Fitting a helical minibinder to a bacterial DUF86 protein

The site on this bacterial DUF86 domain-containing protein is a largely helical surface where charged side chains lie among small hydrophobic patches. A binder has to cover those patches while compensating the polar groups it strips of water.

Target sequence: MNSNNIQLLKENIEAMDSAIRWLKRSYGICNQIGIKTDYTDEEYDAFETLTSRYARAIDLIVRKVLRTIDIVLFEQPGTLIDTVNRAERRGLIDSVSELRTMTDLRNEIAHDYIKADLVETFENTLNQTPKIIALAKRIEDYVAHHAQISS

The starting binder has 77 residues and meets the target with two helices: GHSSALSAERKEAMMDMLEDLLEDLQRDKAYLERQAAESNDEEERELLMEFADFLQDDMEELRELMEELREAMEEQQ

This is the structural model for those sequences.
């Protein structure tokens, strides 16, 4: 693989970084609001924004950035499960189950905007957001320290 | 009017986010297909096309999620 695939990885990391900046902004706001039983319209909009930005960030990481790392490193293409297993071996996540929890929450967010268990979705999103921010940082450090990618 | 009254707007925003992701994946897929068509290395062409096929699988998963979300929205009204 050559410089064209490295350029694609750089573009996907830039998109991830942008999504992470917006996610961090929403996290700060929602963390100050906290988990409640009743929200003002503004508070509810803030949490909705957090869940949307969370879902975008995890999709960019898993479906674009991790796959593009595999391309640049000449890994055999595979299923999403193969990509997740490689991320664990690279030290980007502690276990496959952590990334599965992140993607399961993304699916819950997509299905479940109305139910009373939105509080559970909001709390789970607050709990997972720092982990996704940490994952993005590990990806950047990984890319910066691998000669095949950083040159 | 509070959280439940705004649910349709939030569902539309999530659908828009998923549509944007689909467009992003289509661009990546098209990029890989173009790189494969321009490559003189048969093994590289096969690898890039296999990655493009897996991006297509990812896009199909997102479309299925979007359909599930659309069905859930319709079941409410």
């Amino acid at each position: 693989m050559n410089s064209n695939n490295i350029q694609l990885l750089k573009e996907n990391i830039e998109a991830m970084d942008s999504a992470i900046r917006w996610l961090k902004r929403s996290y700060g706001i929602c963390n100050q609001i906290g988990i409640k039983t009743d929200y003002t319209d503004e508070e509810y909009d803030a949490f909705e924004t957090l869940t949307s930005r969370y879902a975008r960030a995890i999709d960019l990481i898993v479906r674009k950035v991790l796959r593009t790392i595999d391309i640049v490193l000449f890994e055999q293409p595979g299923t999403l499960i193969d990509t997740v297993n490689r991320a664990e071996r690279r030290g980007l996540i502690d276990s496959v189950s952590e990334l599965r929890t992140m993607t399961d929450l993304r699916n819950e967010i997509a299905h479940d905007y109305i139910k009373a268990d939105l509080v559970e979705t909001f709390e789970n999103t607050l709990n997972q957001t720092p982990k996704i921010i940490a994952l993005a940082k590990r990806i950047e450090d990984y890319v910066a320290h691998h000669a095949q990618i950083s040159s | 009017g509070h959280s439940s009254a705004l649910s349709a707007e939030r569902k539309e925003a999530m659908m828009d986010m998923l549509e944007d992701l689909l467009e992003d994946l289509q661009r990546d897929k098209a990029y890989l297909e173009r790189q494969a068509a321009e490559s003189n290395d048969e093994e590289e062409r096969e690898l890039l096309m296999e990655f493009a096929d897996f991006l297509q699988d990812d896009m199909e998963e997102l479309r299925e999620l979007m359909e599930e979300l659309r069905e859930a929205m319709e079941e409410q009204q």

All structures and effects on binding here are computed, not measured. Each design mutates the parent sequence, meaning the best so far, and residues are the binder's unless assigned to the target.

1. It would seem that L47E/L48V/F54L leaves predicted affinity lower. In the parent's second helix, Leu47 and Phe54 cover the target loop around Pro77, while Leu48 is peripheral. The variant cannot be placed reliably, so poorer loop packing is only a guess.

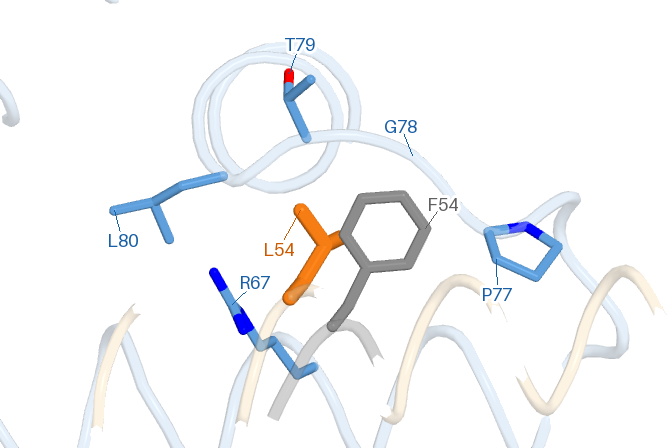
F54L beside target Arg67, Pro77 and Gly78, with the old side chain gray, the new one orange and target residues blue. Only one of the repeated predictions is pictured each time, with dashes for its possible hydrogen bonds; the discussion ignores those that don't recur across predictions.

2. My read on S3L/D58W is a probable loss in predicted affinity. Ser3 has no stable partner, but Asp58 forms salt bridges with target Arg63 and Arg67. No trustworthy pose emerges, though a bulky, neutral indole could not keep those ion pairs.

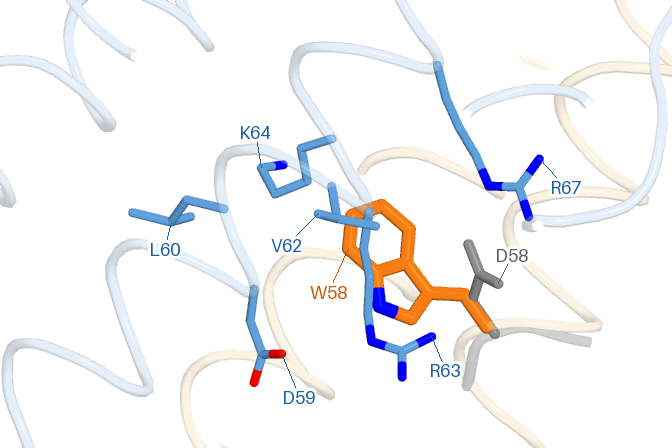
D58W laid onto the earlier design's pose, near target Arg63 and Arg67.

3. With L6K/D24Y/F51L, the modelled interaction is undermined. Leu6 is marginal, whereas Asp24 pairs with target Arg56, and Phe51 lies against target Asp70, Ile71 and Pro77. Losing either the charge or the ring could matter, but the new pose is uncertain.

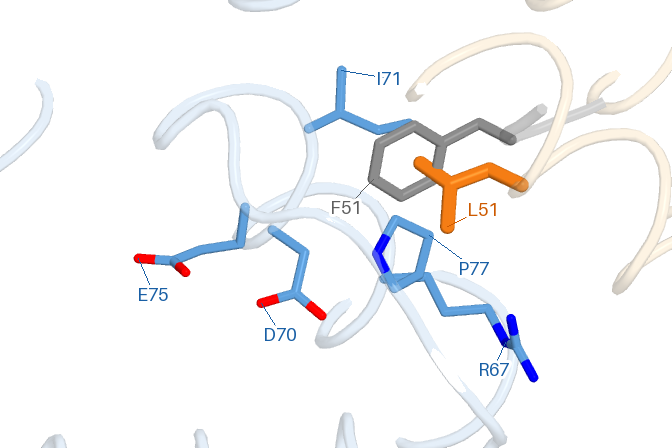
F51L near target Asp70, Ile71 and Pro77.

4. For binding, M17W/L21K is predicted to be harmful. In the first helix, Met17 rests on target Ser52 and Arg56, and Leu21 on target Asp59. Without a dependable pose, I can only suspect crowding by tryptophan or repulsion between lysine and the target's basic residues.

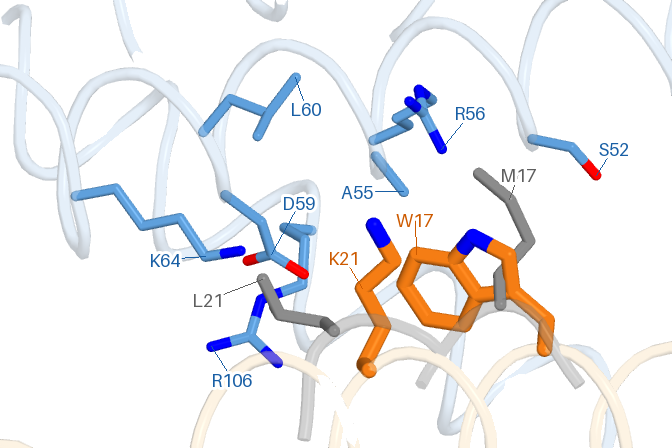
M17W/L21K near target Ser52, Arg56 and Asp59.

5. The L47G/E61A design loses computed affinity. It removes the side chain covering target Phe74 and Pro77, along with the carboxylate paired with target Arg63. Glycine may also loosen the helix, though no reliable complex is available to inspect.

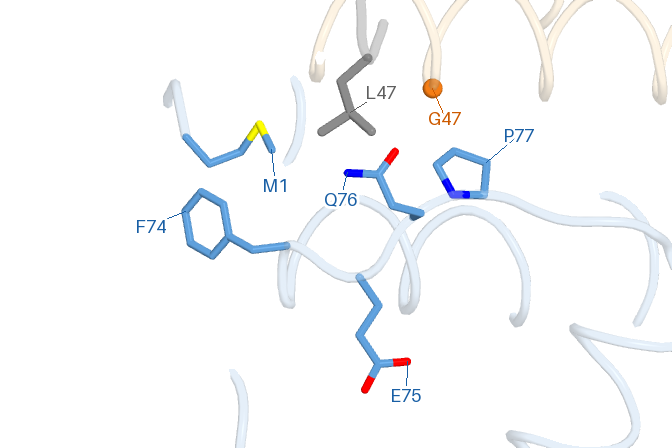
L47G beside target Phe74 and Pro77.

6. Under F51E/L69H, predicted affinity moves downward, so the starting binder remains the parent sequence. Leu69 has no persistent contact, which makes me suspect the exchange of Phe51 for an acid beside target Asp70 and Ile71. The pose is too uncertain to confirm that.

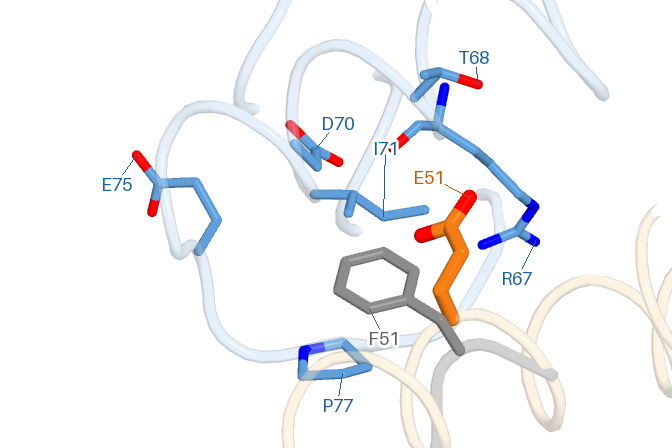
F51E laid onto the earlier design's pose, near target Asp70, Ile71 and Pro77.

7. It would seem that M17T/D20E/F54E leaves predicted affinity higher, and this becomes the parent sequence. Thr17 hydrogen-bonds to target Ser52, where methionine only packed, and stays against target Arg56. Glu20 merely grazes that arginine, as aspartate did. Glu54 keeps the contact with target Gly78 but gives up the one with Pro77. The new hydrogen bond may contribute, though no mutation is tested alone.

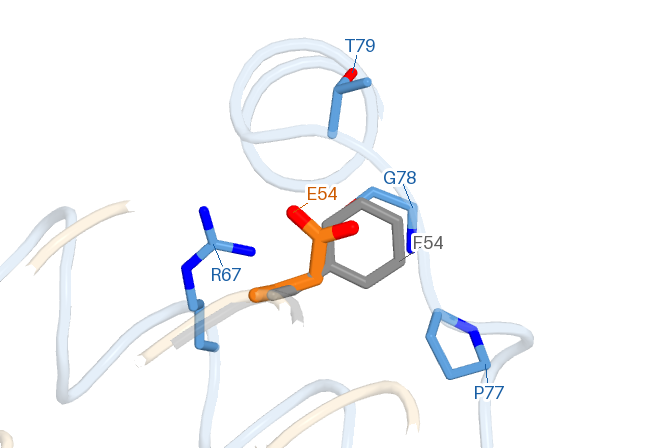
F54E near target Arg67, Pro77 and Gly78.

8. I read A13L/L55I as a probable loss in computed affinity. Leu13 finds no partner, while Ile55 packs against target Arg67, which leucine only brushed. Elsewhere, Glu50 loses a hydrogen bond to target Gln76 and Arg10 gains a salt bridge to target Glu48. These mixed changes do not explain the decline.

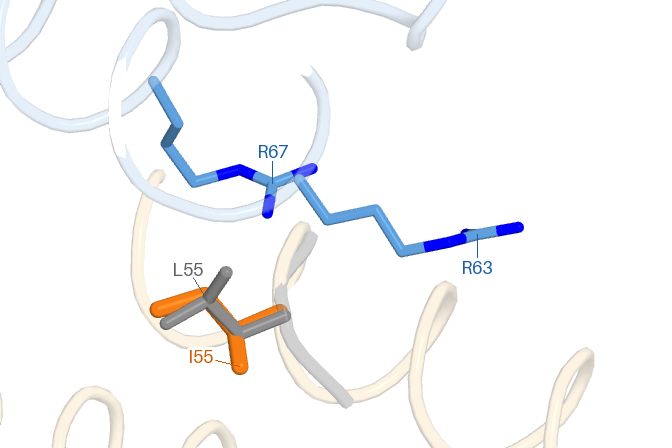
L55I beside target Arg63 and Arg67.

9. Due to A5R/S7T/L47R, the predicted interaction is reinforced, and all three mutations carry forward. Arg47 keeps leucine's contact with target Phe74 and adds hydrogen bonds to the target backbone at Ile71 and Glu75. Position 5 stays unengaged and position 7 stays on target Ala116, so the likeliest cause is guanidinium donating to exposed carbonyls.

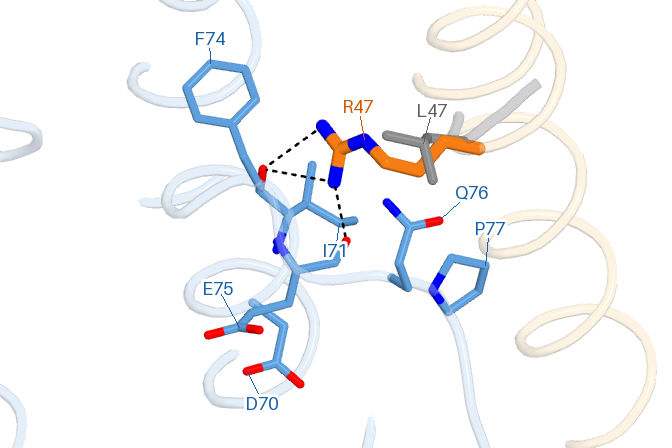
L47R near target Ile71, Phe74 and Glu75.

10. For predicted binding, L65E/E68L is beneficial, and both mutations are kept. Leu65 lay on target Ala110, whereas Glu65 forms a salt bridge with target Arg106 and a hydrogen bond with target His111. Position 68 goes from glancing contacts to nothing steady, which suggests that the new polar pairing matters more.

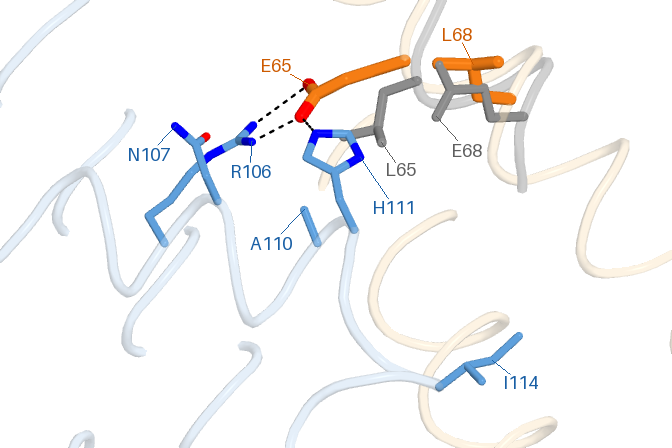
L65E/E68L near target Arg106, Ala110, His111 and Ile114.

11. The L18I/L48F/E50Q design loses modelled affinity. Positions 18 and 48 remain peripheral, and Gln50 sits on target Pro77 as glutamate did. The cost may be indirect, since Glu20 loses its packing on target Arg56 and Asp24 its salt bridge there.

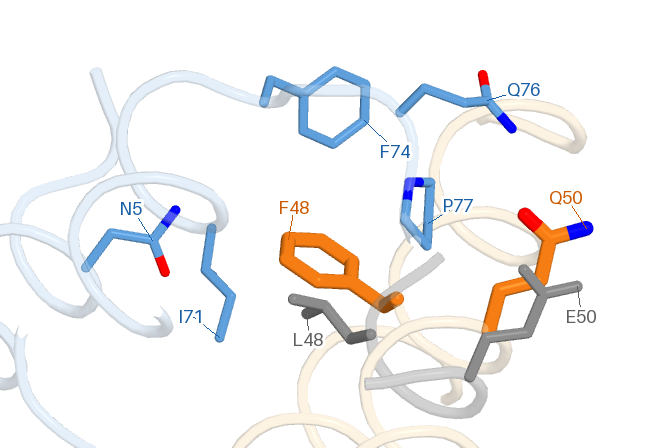
L48F/E50Q near target Ile71, Phe74 and Pro77.

12. Under E9R/Y31L/R47S, predicted affinity falls sharply. Arg9 turns a like-charge encounter with target Asp45 into a salt bridge. However, Leu31 keeps only the packing on target Leu8, dropping tyrosine's hydrogen bond to the target backbone at Asn4, and Ser47 hardly reaches the loop that arginine held. Those losses apparently outweigh the new ion pair.

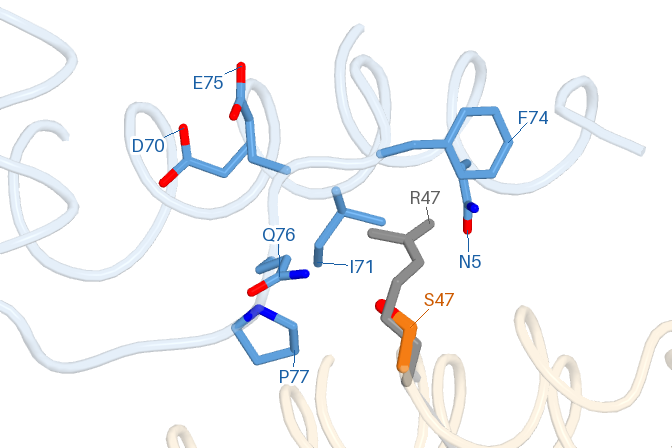
R47S near target Ile71, Phe74, Glu75 and Pro77.

13. K11R/Y31H appears to leave computed affinity higher, giving a new parent sequence. Lys11 packed on target Tyr113, whereas Arg11 hydrogen-bonds to the target backbone at Tyr113 and Ile114. His31 preserves ring packing on target Asn4 and Leu8, with its hydrogen bond now going to target Asn5. Either could supply the gain.

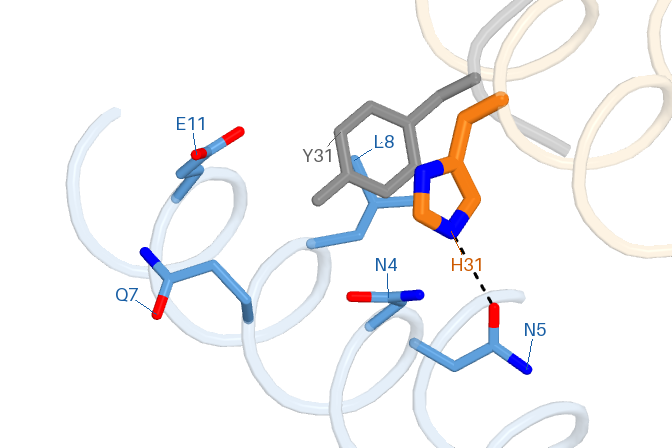
Y31H beside target Asn4, Asn5 and Leu8.

14. My read on M14F/L21T is a probable gain in predicted affinity, and both mutations carry forward. Phe14 retains methionine's contacts with target Ser52 and Tyr113 and extends to target Ala55 and Ala110, whose small side chains plausibly leave room for a ring. Thr21 stays on target Asp59 and adds a hydrogen bond to target Arg56, which leucine's side chain could not offer.

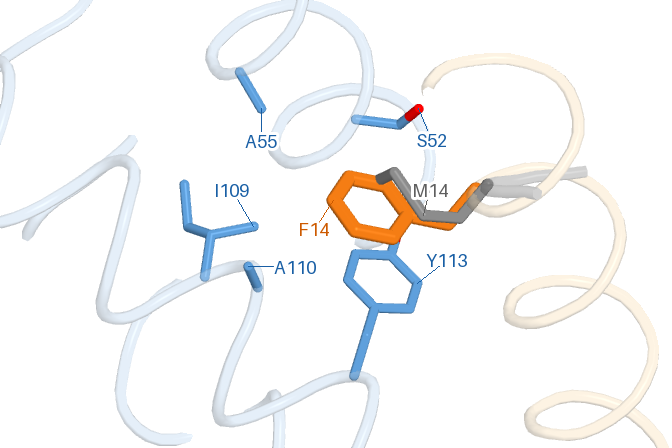
M14F among target Ser52, Ala55, Ala110 and Tyr113.

15. With S4G/A13L/F51Y, the modelled interaction is essentially undisturbed, and the parent sequence stands. Gly4 and Leu13 make little or no contact. Tyr51 keeps much of phenylalanine's packing and hydrogen-bonds to the target backbone at Glu75 and Gln76, perhaps just repaying the cost of desolvating its hydroxyl.

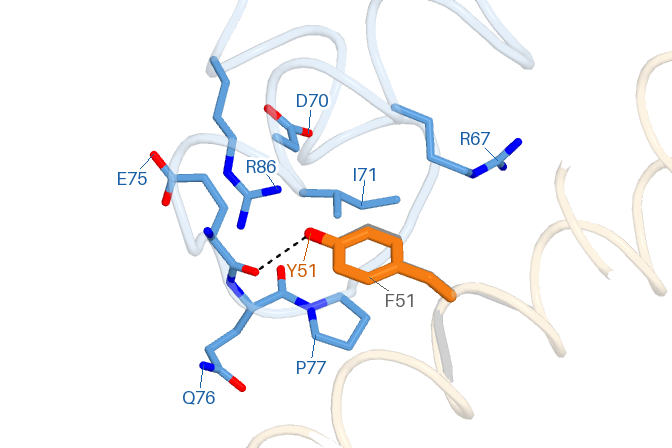
F51Y near target Ile71, Glu75, Gln76 and Pro77.

16. For predicted binding, L6P/E23A is inconsequential and is not adopted. Leu6 only skims target Asp41 and Glu48, Pro6 has no steady partner, and position 23 stays off the interface. The binder's amino terminus picks up contacts, including a salt bridge from Arg5 to target Glu48, without evident benefit.

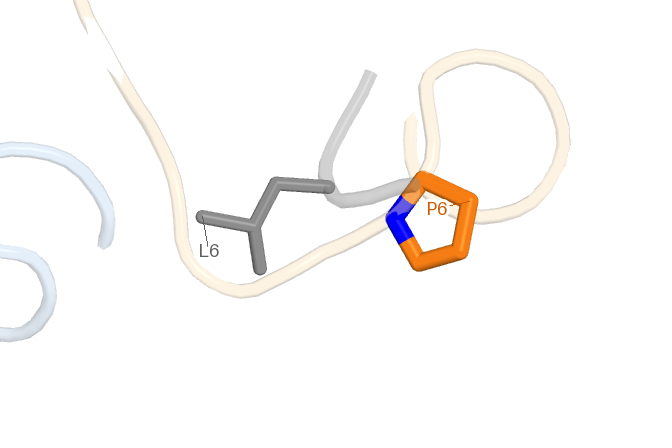
L6P with the old binder laid onto the new pose and no target residue close enough to draw.

17. The R11H/D28Y design loses predicted affinity. His11 lacks arginine's hydrogen bonds to the target backbone. Tyr28 finds hydrogen bonds at target Lys64 and Thr68, but gives up aspartate's salt bridge to that lysine and its hydrogen bond to target Asn12. Shorter reach, lost charge or both may be responsible.

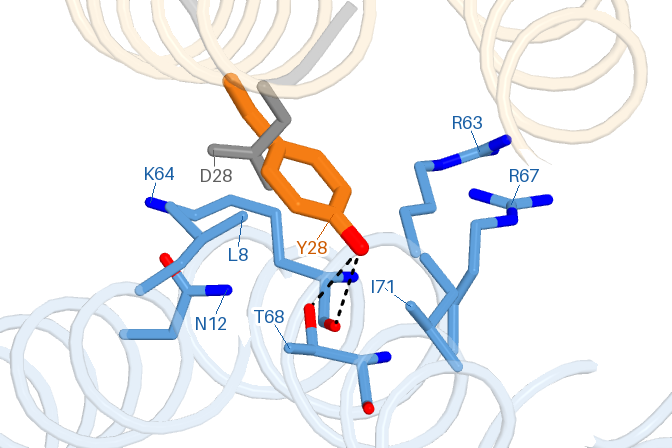
D28Y near target Leu8, Asn12, Lys64 and Thr68.

18. Under R10N/E54L/E65Y, computed affinity hardly moves, and the parent sequence stays. Asn10 adds hydrogen bonds to target Asp45 and Glu48, where arginine only packed on the latter. Salt bridges to target Arg67 and Arg106 disappear, but Leu54 still covers target Pro77 and Tyr65 settles on target Ala110 and Ile114. The exchanges may simply cancel.

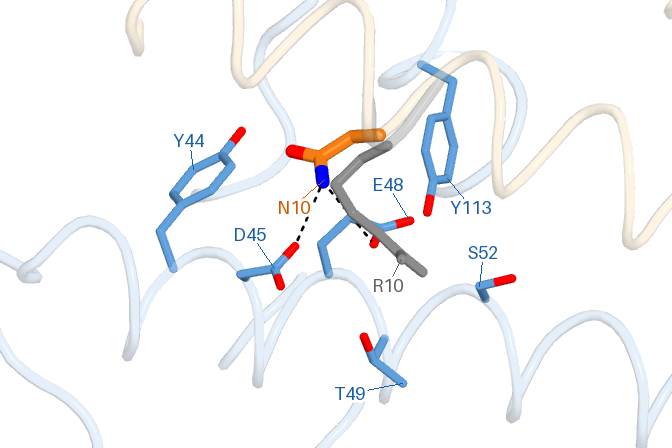
R10N beside target Asp45 and Glu48.

19. It would seem that L6P/S39T leaves predicted affinity where it was, so neither mutation is kept. Position 39, in the binder's loop, has no lasting contact either way. Pro6 again loses leucine's glancing contacts while Ser4 and Arg5 engage target Asp41 and Glu48, suggesting that this end can rearrange at little cost.

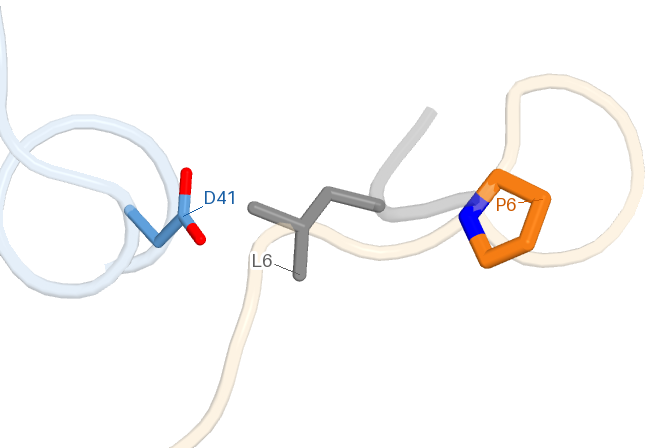
L6P near target Asp41.

The best overall is design 14, which is predicted to bind far better than the start and has a confidently modelled interface: GHSSRLTAERREAFMDTLEETLEDLQRDKAHLERQAAESNDEEERERLMEFADELQDDMEELREEMELLREAMEEQQ

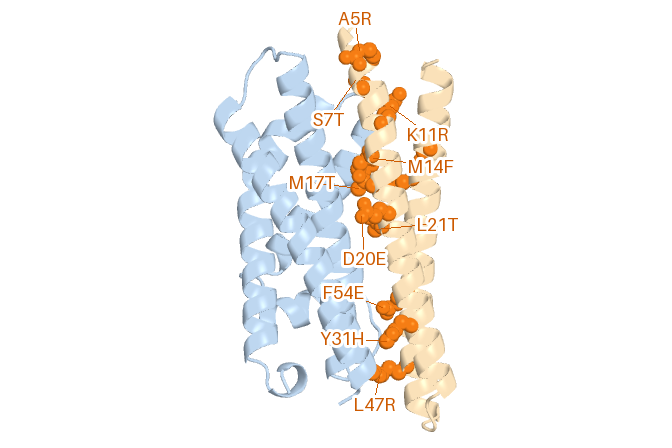
The final complex, with the target pale blue, the binder pale orange and side chains that differ from the start as orange spheres.

The predictions favor acids facing the target's basic center: Glu20 and Asp24 at target Arg56, Asp28 at target Lys64, and Asp58 and Glu61 at target Arg63, with Asp58 also reaching target Arg67. On the first helix they favor small hydroxyl side chains at 17 and 21, phenylalanine at 14 and a hydrogen-bonding ring at 31. On the second, position 51 suits phenylalanine or tyrosine against target Ile71 and Pro77. Arginines at 11 and 47 tie opposite ends of the interface to the target backbone. Glutamates suit 54 and 65 but seem replaceable, and the amino terminus appears tolerant.

The predictions argue against removing the central acids, shortening either of those arginines, losing the rings at 31 and 51, or combining tryptophan at 17 with lysine at 21. Because every design changes more than one residue, each of these preferences remains an inference.